# Exploring a minibinder interface with a universal stress protein

The target is a universal stress protein from Ornithinimicrobium.

Target sequence: MPRTPVVLLAHVPHRSAAAAFEAAVRQAAFRRARLVIINATKGESLDDPQFAPYDQLRDLVERAREAGVAAEAEQPVGPEIETMILNRARTLPVEIIVLGTRRRSTVGKLFLGSTAQRVLMEAECEVLLVKGRSKGKSSRPTSSIRAGTASRGTL

Starting minibinder: SESREERLQRAAAKFLEILKRVRSYGDYALVDDDDREALRRFARGEIGEEEARRLLLRYNGGDEEAVDQIFDILRNLARRL

Predicted structure:
Amino acid sequence: MPRTPVVLLAHVPHRSAAAAFEAAVRQAAFRRARLVIINATKGESLDDPQFAPYDQLRDLVERAREAGVAAEAEQPVGPEIETMILNRARTLPVEIIVLGTRRRSTVGKLFLGSTAQRVLMEAECEVLLVKGRSKGKSSRPTSSIRAGTASRGTL
Amino acid sequence: SESREERLQRAAAKFLEILKRVRSYGDYALVDDDDREALRRFARGEIGEEEARRLLLRYNGGDEEAVDQIFDILRNLARRL
Repeated sequence: MPRTPVVLLAHVPHRSAAAAFEAAVRQAAFRRARLVIINATKGESLDDPQFAPYDQLRDLVERAREAGVAAEAEQPVGPEIETMILNRARTLPVEIIVLGTRRRSTVGKLFLGSTAQRVLMEAECEVLLVKGRSKGKSSRPTSSIRAGTASRGTL
Repeated sequence: SESREERLQRAAAKFLEILKRVRSYGDYALVDDDDREALRRFARGEIGEEEARRLLLRYNGGDEEAVDQIFDILRNLARRL
């Protein structure tokens, strides 16, 4: 194989970040892929709430390497965050893009922000959606069958 | 020329193809099998937009925001087709 496969983590420093990172590391290990962490930000200000400090990105790379996964981080700056993520997914041999999500509907369906919706609509590879964990709350009953459950008879 | 509803039907077909590439972790999902069937029937023209919306509302426990997300995705896809 001429190129090592890539898992692309679209990192944002919010509640789902830890769960999304852990899922991305597991995906990279399973696929024998390297992990690329992309934190795309707008070029106007470090006040951008999606900006991750460099020390945070470095720590994520070190944690992935401690888990046996080759990893690197990128923090491109530009006016369209989704475009930067999608362009990277087109230029690297990305097998799956990992995105964190923040909340669910009353029946357990995921809500996507605008970044996740656009990436989902335009990506040509697999997309893994990861919900951050809820703090110890009682759950409402859910009756729905999970849609998009990976690999269940779809291969 | 293609009507608005016909564009949404094609968008639903496209969304169903996209969903084949979407995974979720744990018990959470973007859509379930019932949602997919309603979208499939809409994409095929077997039901209209209003009936598809009513089915999706039922499958989503009356959560209008969840159903609105699905139709927002379809409208955005329709503009790109």

All structures and binding effects described here are computed, not measured.

## 1. R23N and Q69L

The starting design is the first reference. Its loop residue R23 forms a salt bridge with target E126 and backbone hydrogen bonds with V127 and L129. Binder Q69, in helix 4, hydrogen-bonds to the target backbone at L110 and L112.

Together, the changes are predicted to diminish binding greatly, and no reliable pose emerges. Asparagine lacks arginine's charge and leucine lacks glutamine's amide, so either loss could be responsible.

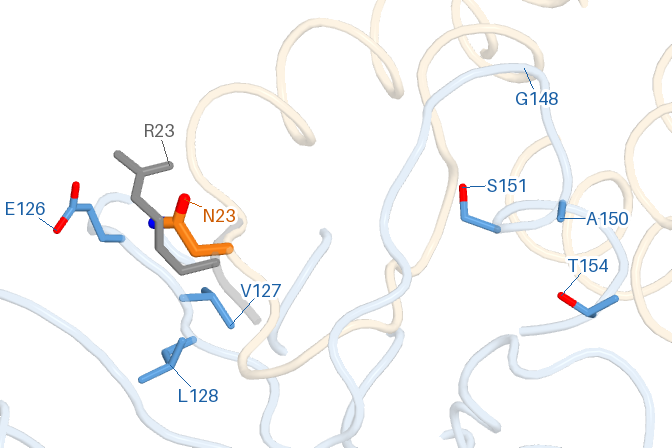
R23N near target E126, V127 and L128, with the old side chain gray, the new one orange and target residues blue. The close-ups each come from a single predicted structure, whose polar contacts are dashed; the description keeps to bonds found in a majority of the models.

## 2. G26Q

The binder's loop residue G26 has no steady target contact. Glutamine is expected to leave binding about unchanged, so the reference stays. The pose shifts, but Q26 only grazes target S151, probably too lightly to matter.

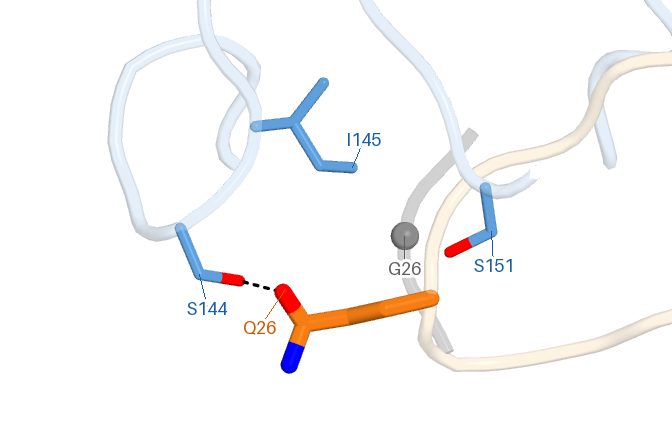
G26Q with target S144, I145 and S151.

## 3. L30K and I73T

Binder L30 rests against target L112 from the loop, while I73 in helix 4 meets target Q117. This variant is expected to be a much weaker binder and cannot be placed confidently. A charge beside a hydrophobic residue may be costly, though the smaller, more polar threonine could also contribute.

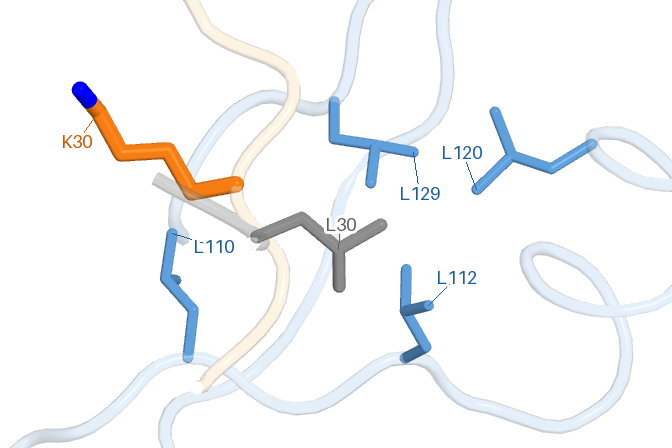
L30K with target L110, L112, L120 and L129.

## 4. R21K

From helix 1, binder R21 hydrogen-bonds to the backbone of target A123 and pairs its own backbone with V127. Lysine is predicted to diminish binding. Those bonds persist, and binder D63 gains contact with target T106, so the contacts do not explain the decline.

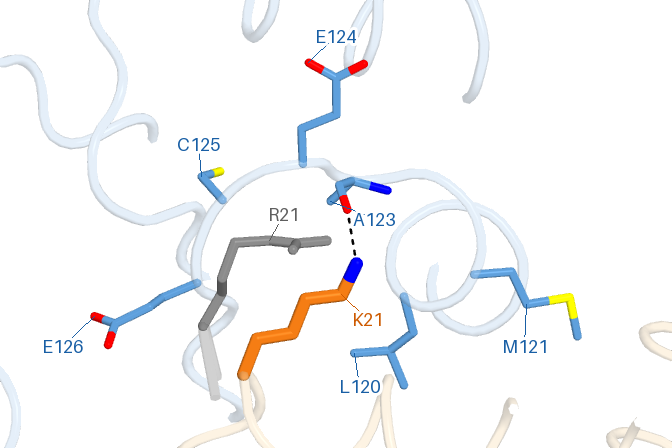
R21K with target M121, A123 and E126.

## 5. A29Q

In the binder's loop, A29 bonds backbone to backbone with target L110. Predicted binding stays about level with glutamine, which is not adopted. The same bond remains, and the longer polar side chain apparently adds little.

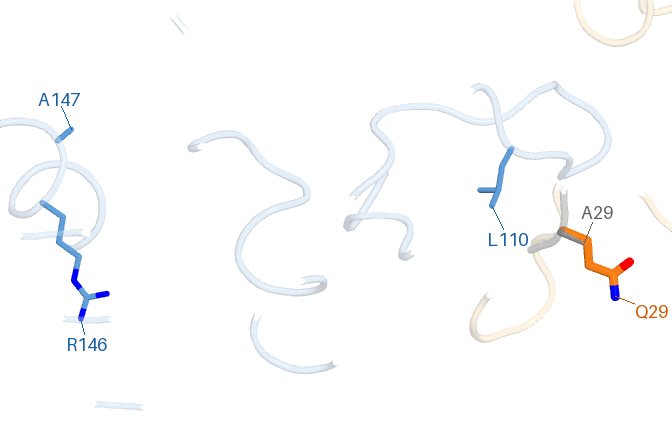
A29Q with target L110, R146 and A147.

## 6. Y28F

Binder Y28, also in the loop, lies against target R104, G108, L110 and K131. Removing its hydroxyl is expected to hurt. Phenylalanine packs similarly, exchanging target R104 for R103. The hydroxyl may suit these partly polar surroundings, although it makes no hydrogen bond to the target in this reference.

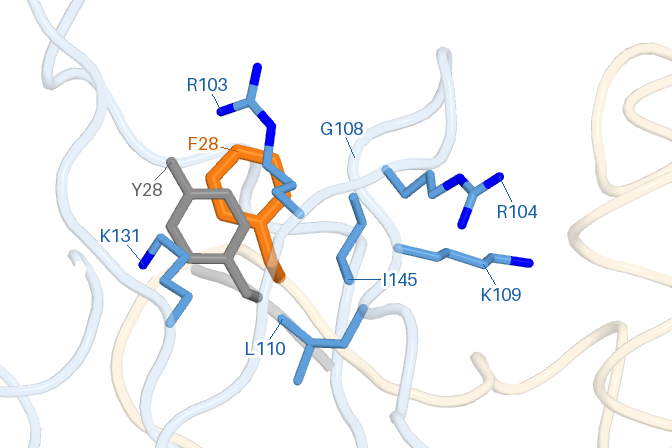
Y28F with target R103, R104, G108, L110 and K131.

## 7. V22D

The binder's loop residue V22 nestles against target L120 and L129. With aspartate, a far weaker binder is expected, and the pose becomes uncertain. Burying a carboxylate between leucines would probably strip away its water without offering a polar partner.

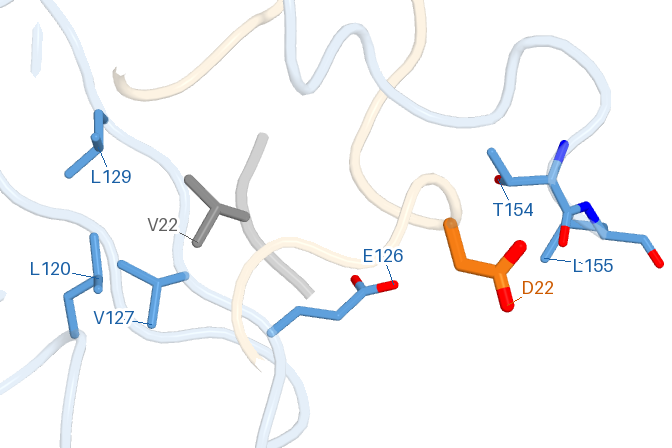
V22D laid onto the reference's pose, with target L120, V127 and L129.

## 8. I18V

Binder I18, in helix 1, contacts target L120 and M121. Shortening it to valine is predicted to diminish binding. V18 keeps these partners, but the pose shifts: target M121 gains binder F15 and loses N76, while binder D32 stops packing against target K109. The missing carbon may loosen the fit.

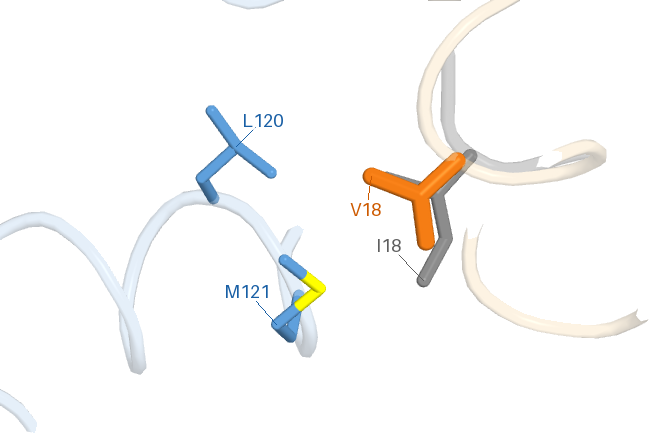
I18V with target L120 and M121.

## 9. L30Y and I73E

In the reference, binder L30 touches target L112, and binder I73 touches target Q117. This pair of changes is expected to hurt badly, leaving no dependable pose. Tyrosine may crowd the leucine site, or glutamate may lose useful nonpolar packing; their effects cannot be separated.

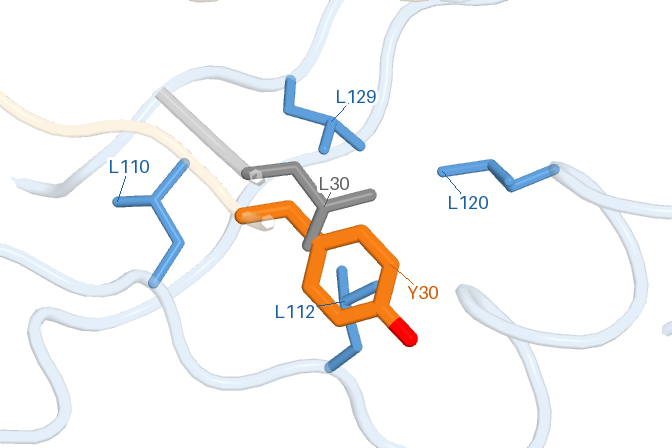
L30Y with target L110, L112, L120 and L129.

## 10. D32E

Binder D32, in the loop, packs against target K109 and forms a salt bridge with it. Glutamate is predicted to diminish binding sharply. E32 only brushes the lysine, and binder Q69 loses its bond to target L110. Binder R23 also approaches the like-charged target R31. The salt bridge seems to depend on side-chain length as well as charge.

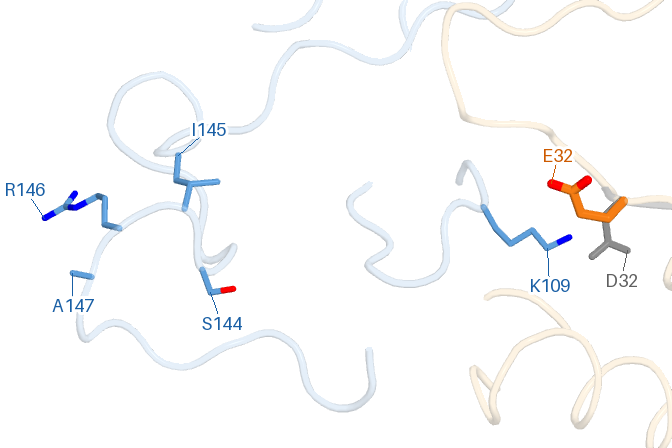
D32E with target K109 and R146.

## 11. A29L and I73L

Binder A29 pairs with the backbone of target L110, and binder I73 leans on target Q117. Leucine at both positions is expected to give a much weaker binder. In a shifted pose, L73 also reaches target M121, but binder L29 and Q69 both lack their former bonds to target L110. Disturbed bonding along this strand is a plausible cause, though neither change is isolated here.

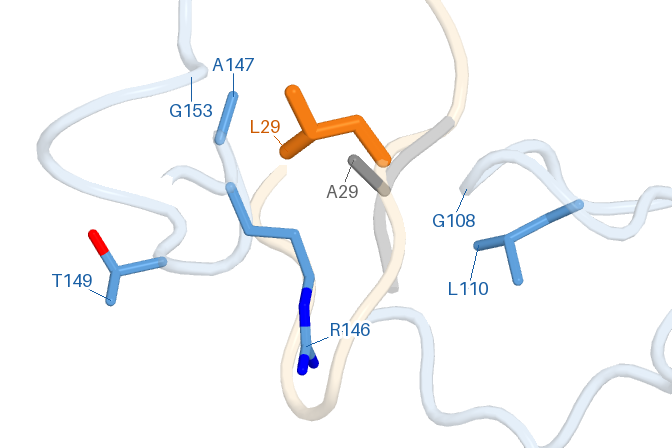
A29L with target G108, L110 and R146.

## 12. A29S

Serine replaces binder A29, the backbone partner of target L110. The change is predicted to boost binding, and this variant becomes the reference. S29 makes the same backbone bond, so the contacts offer no explanation. A small polar side chain may simply suit this loop.

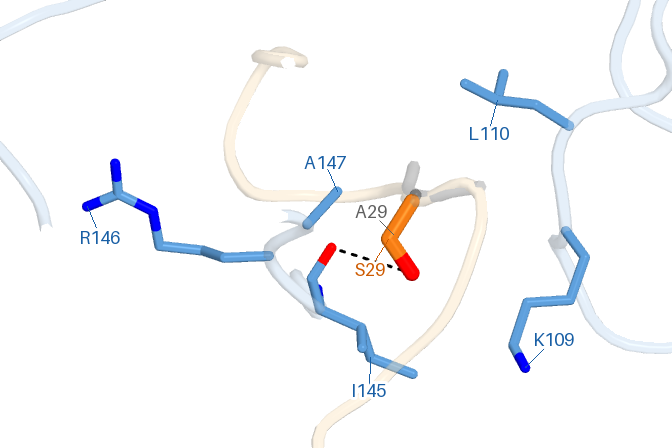
A29S with target K109, L110 and R146.

## 13. F15M and L30F

Binder F15, in helix 1, just skims target L120, while binder L30 sits against target L112. The combination is expected to hurt. M15 has no steady contact, and F30 still meets L112. As the pose moves, hydrogen bonds from binder Y25 to target R26 and from binder Q69 to target L110 disappear. The ring at 30 may fit awkwardly, but F15M could share the blame.

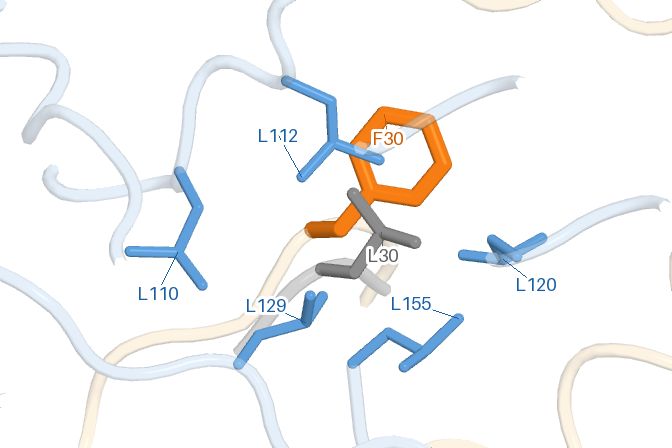
L30F with target L110, L112, L120 and L129.

## 14. S29L

The reference's S29 bonds through its backbone to target L110. Leucine is predicted to diminish binding greatly. The bond survives, leaving the loss unexplained by contacts. Since glutamine is tolerated here, size alone is an unlikely cause; branched, hydrophobic bulk may disfavor the loop's bound shape.

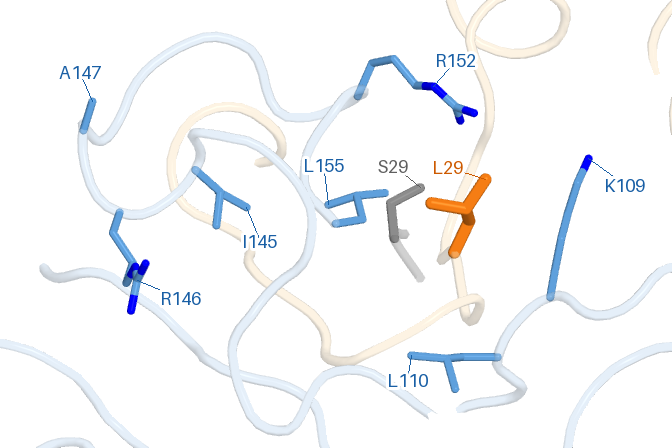
S29L with target K109, L110 and R146.

## 15. Y28M and S29Y

Binder Y28 now touches target L110, V130 and K131 and hydrogen-bonds to the K131 backbone, while binder S29 pairs with target L110. Changing both is expected to hurt severely.

M28 loses the V130 contact and the K131 bond. Y29 keeps its backbone pairing and meets target R146. The shifted pose adds hydrogen bonds to target T142 and S144 but breaks the one from binder Q69 to target L110. The new contacts apparently fail to repay the losses.

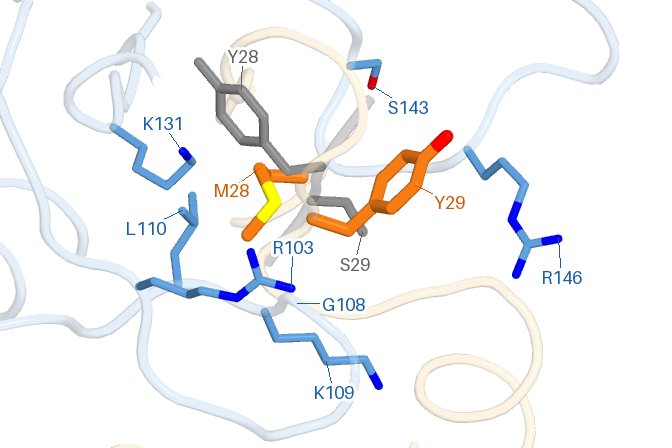
Y28M and S29Y with target L110, K131 and R146.

## 16. N60Y

In helix 3, binder N60 hydrogen-bonds to target K109. The tyrosine variant is expected to be a weaker binder. Y60 packs against the lysine instead, the pose shifts, and binder Q69 again loses its bond to target L110. Extra packing nearby seems a poor substitute for these hydrogen bonds.

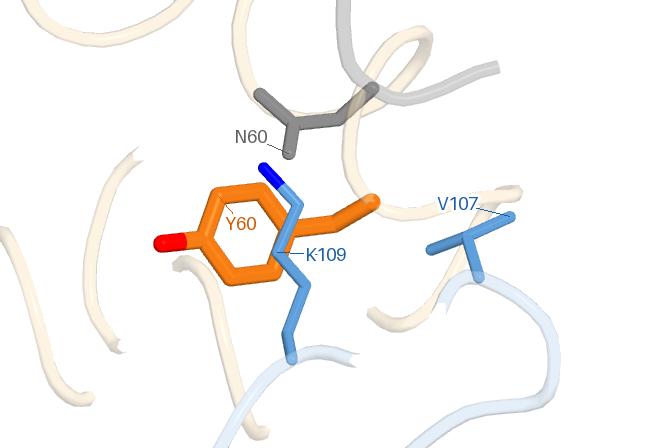
N60Y with target V107 and K109.

## 17. E49A and N76Q

Binder E49, in helix 3, has no lasting target contact, while N76 in helix 4 rests on target M121. These changes are expected to help, and both are kept. A49 still makes no steady contact, whereas Q76 retains M121 and gains a hydrogen bond to target Q117. Glutamine's longer reach is a plausible reason, but no variant separates it from E49A.

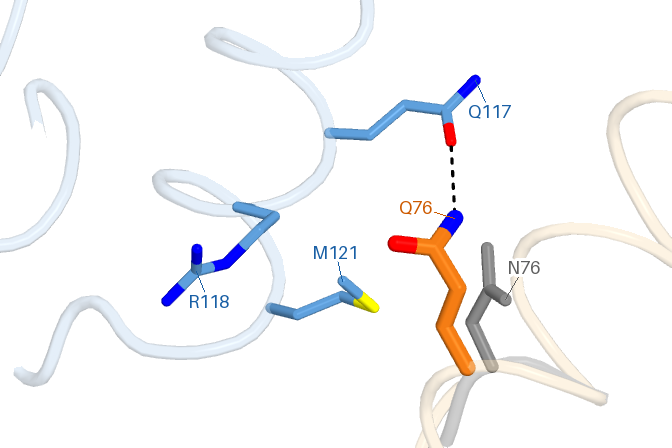
N76Q with target Q117, R118 and M121.

## The resulting design and its lessons

The best design carries A29S, E49A and N76Q, and is expected to be a much stronger binder than the starting one, with a confidently modelled interface.

Final sequence: SESREERLQRAAAKFLEILKRVRSYGDYSLVDDDDREALRRFARGEIGAEEARRLLLRYNGGDEEAVDQIFDILRQLARRL

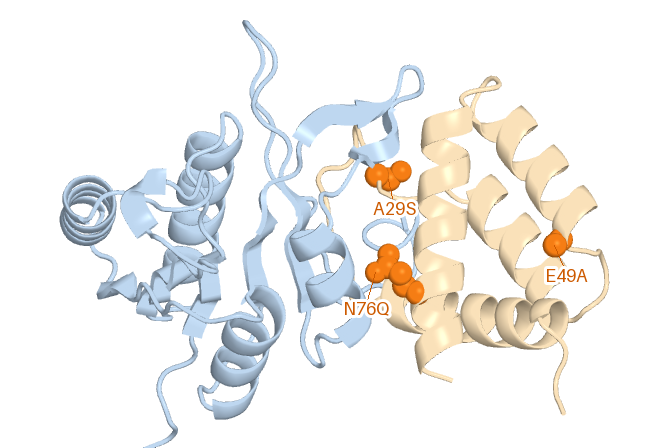
The final complex, with the target pale blue, the binder pale orange and side chains that differ from the start as orange spheres.

The predictions favor a binder that pairs with the target's strands: binder R21 and R23 with target V127 and L129, and binder S29 with target G108 and L110. Binder Q69 adds hydrogen bonds to the target backbone at L110 and L112, and its L110 bond is missing in several variants predicted to bind less well.

Aliphatic side chains at binder 18, 22 and 30 cover the target's hydrophobic L112, L120, M121 and L129. Target K109 is best served by aspartate at binder 32 and asparagine at 60, alongside D35. Elsewhere on the binder, the models prefer arginine at 21, tyrosine at 28 and a small polar residue at 29. Binder I73 and Q76 fit against target Q117 and M121, though neither position is tested alone.

The predictions argue against a negative charge at binder 22, hydrophobic bulk at 29 and an aromatic ring at 60. They also discourage assuming that similar residues are interchangeable: I18V, R21K, Y28F and especially D32E are all expected to hurt.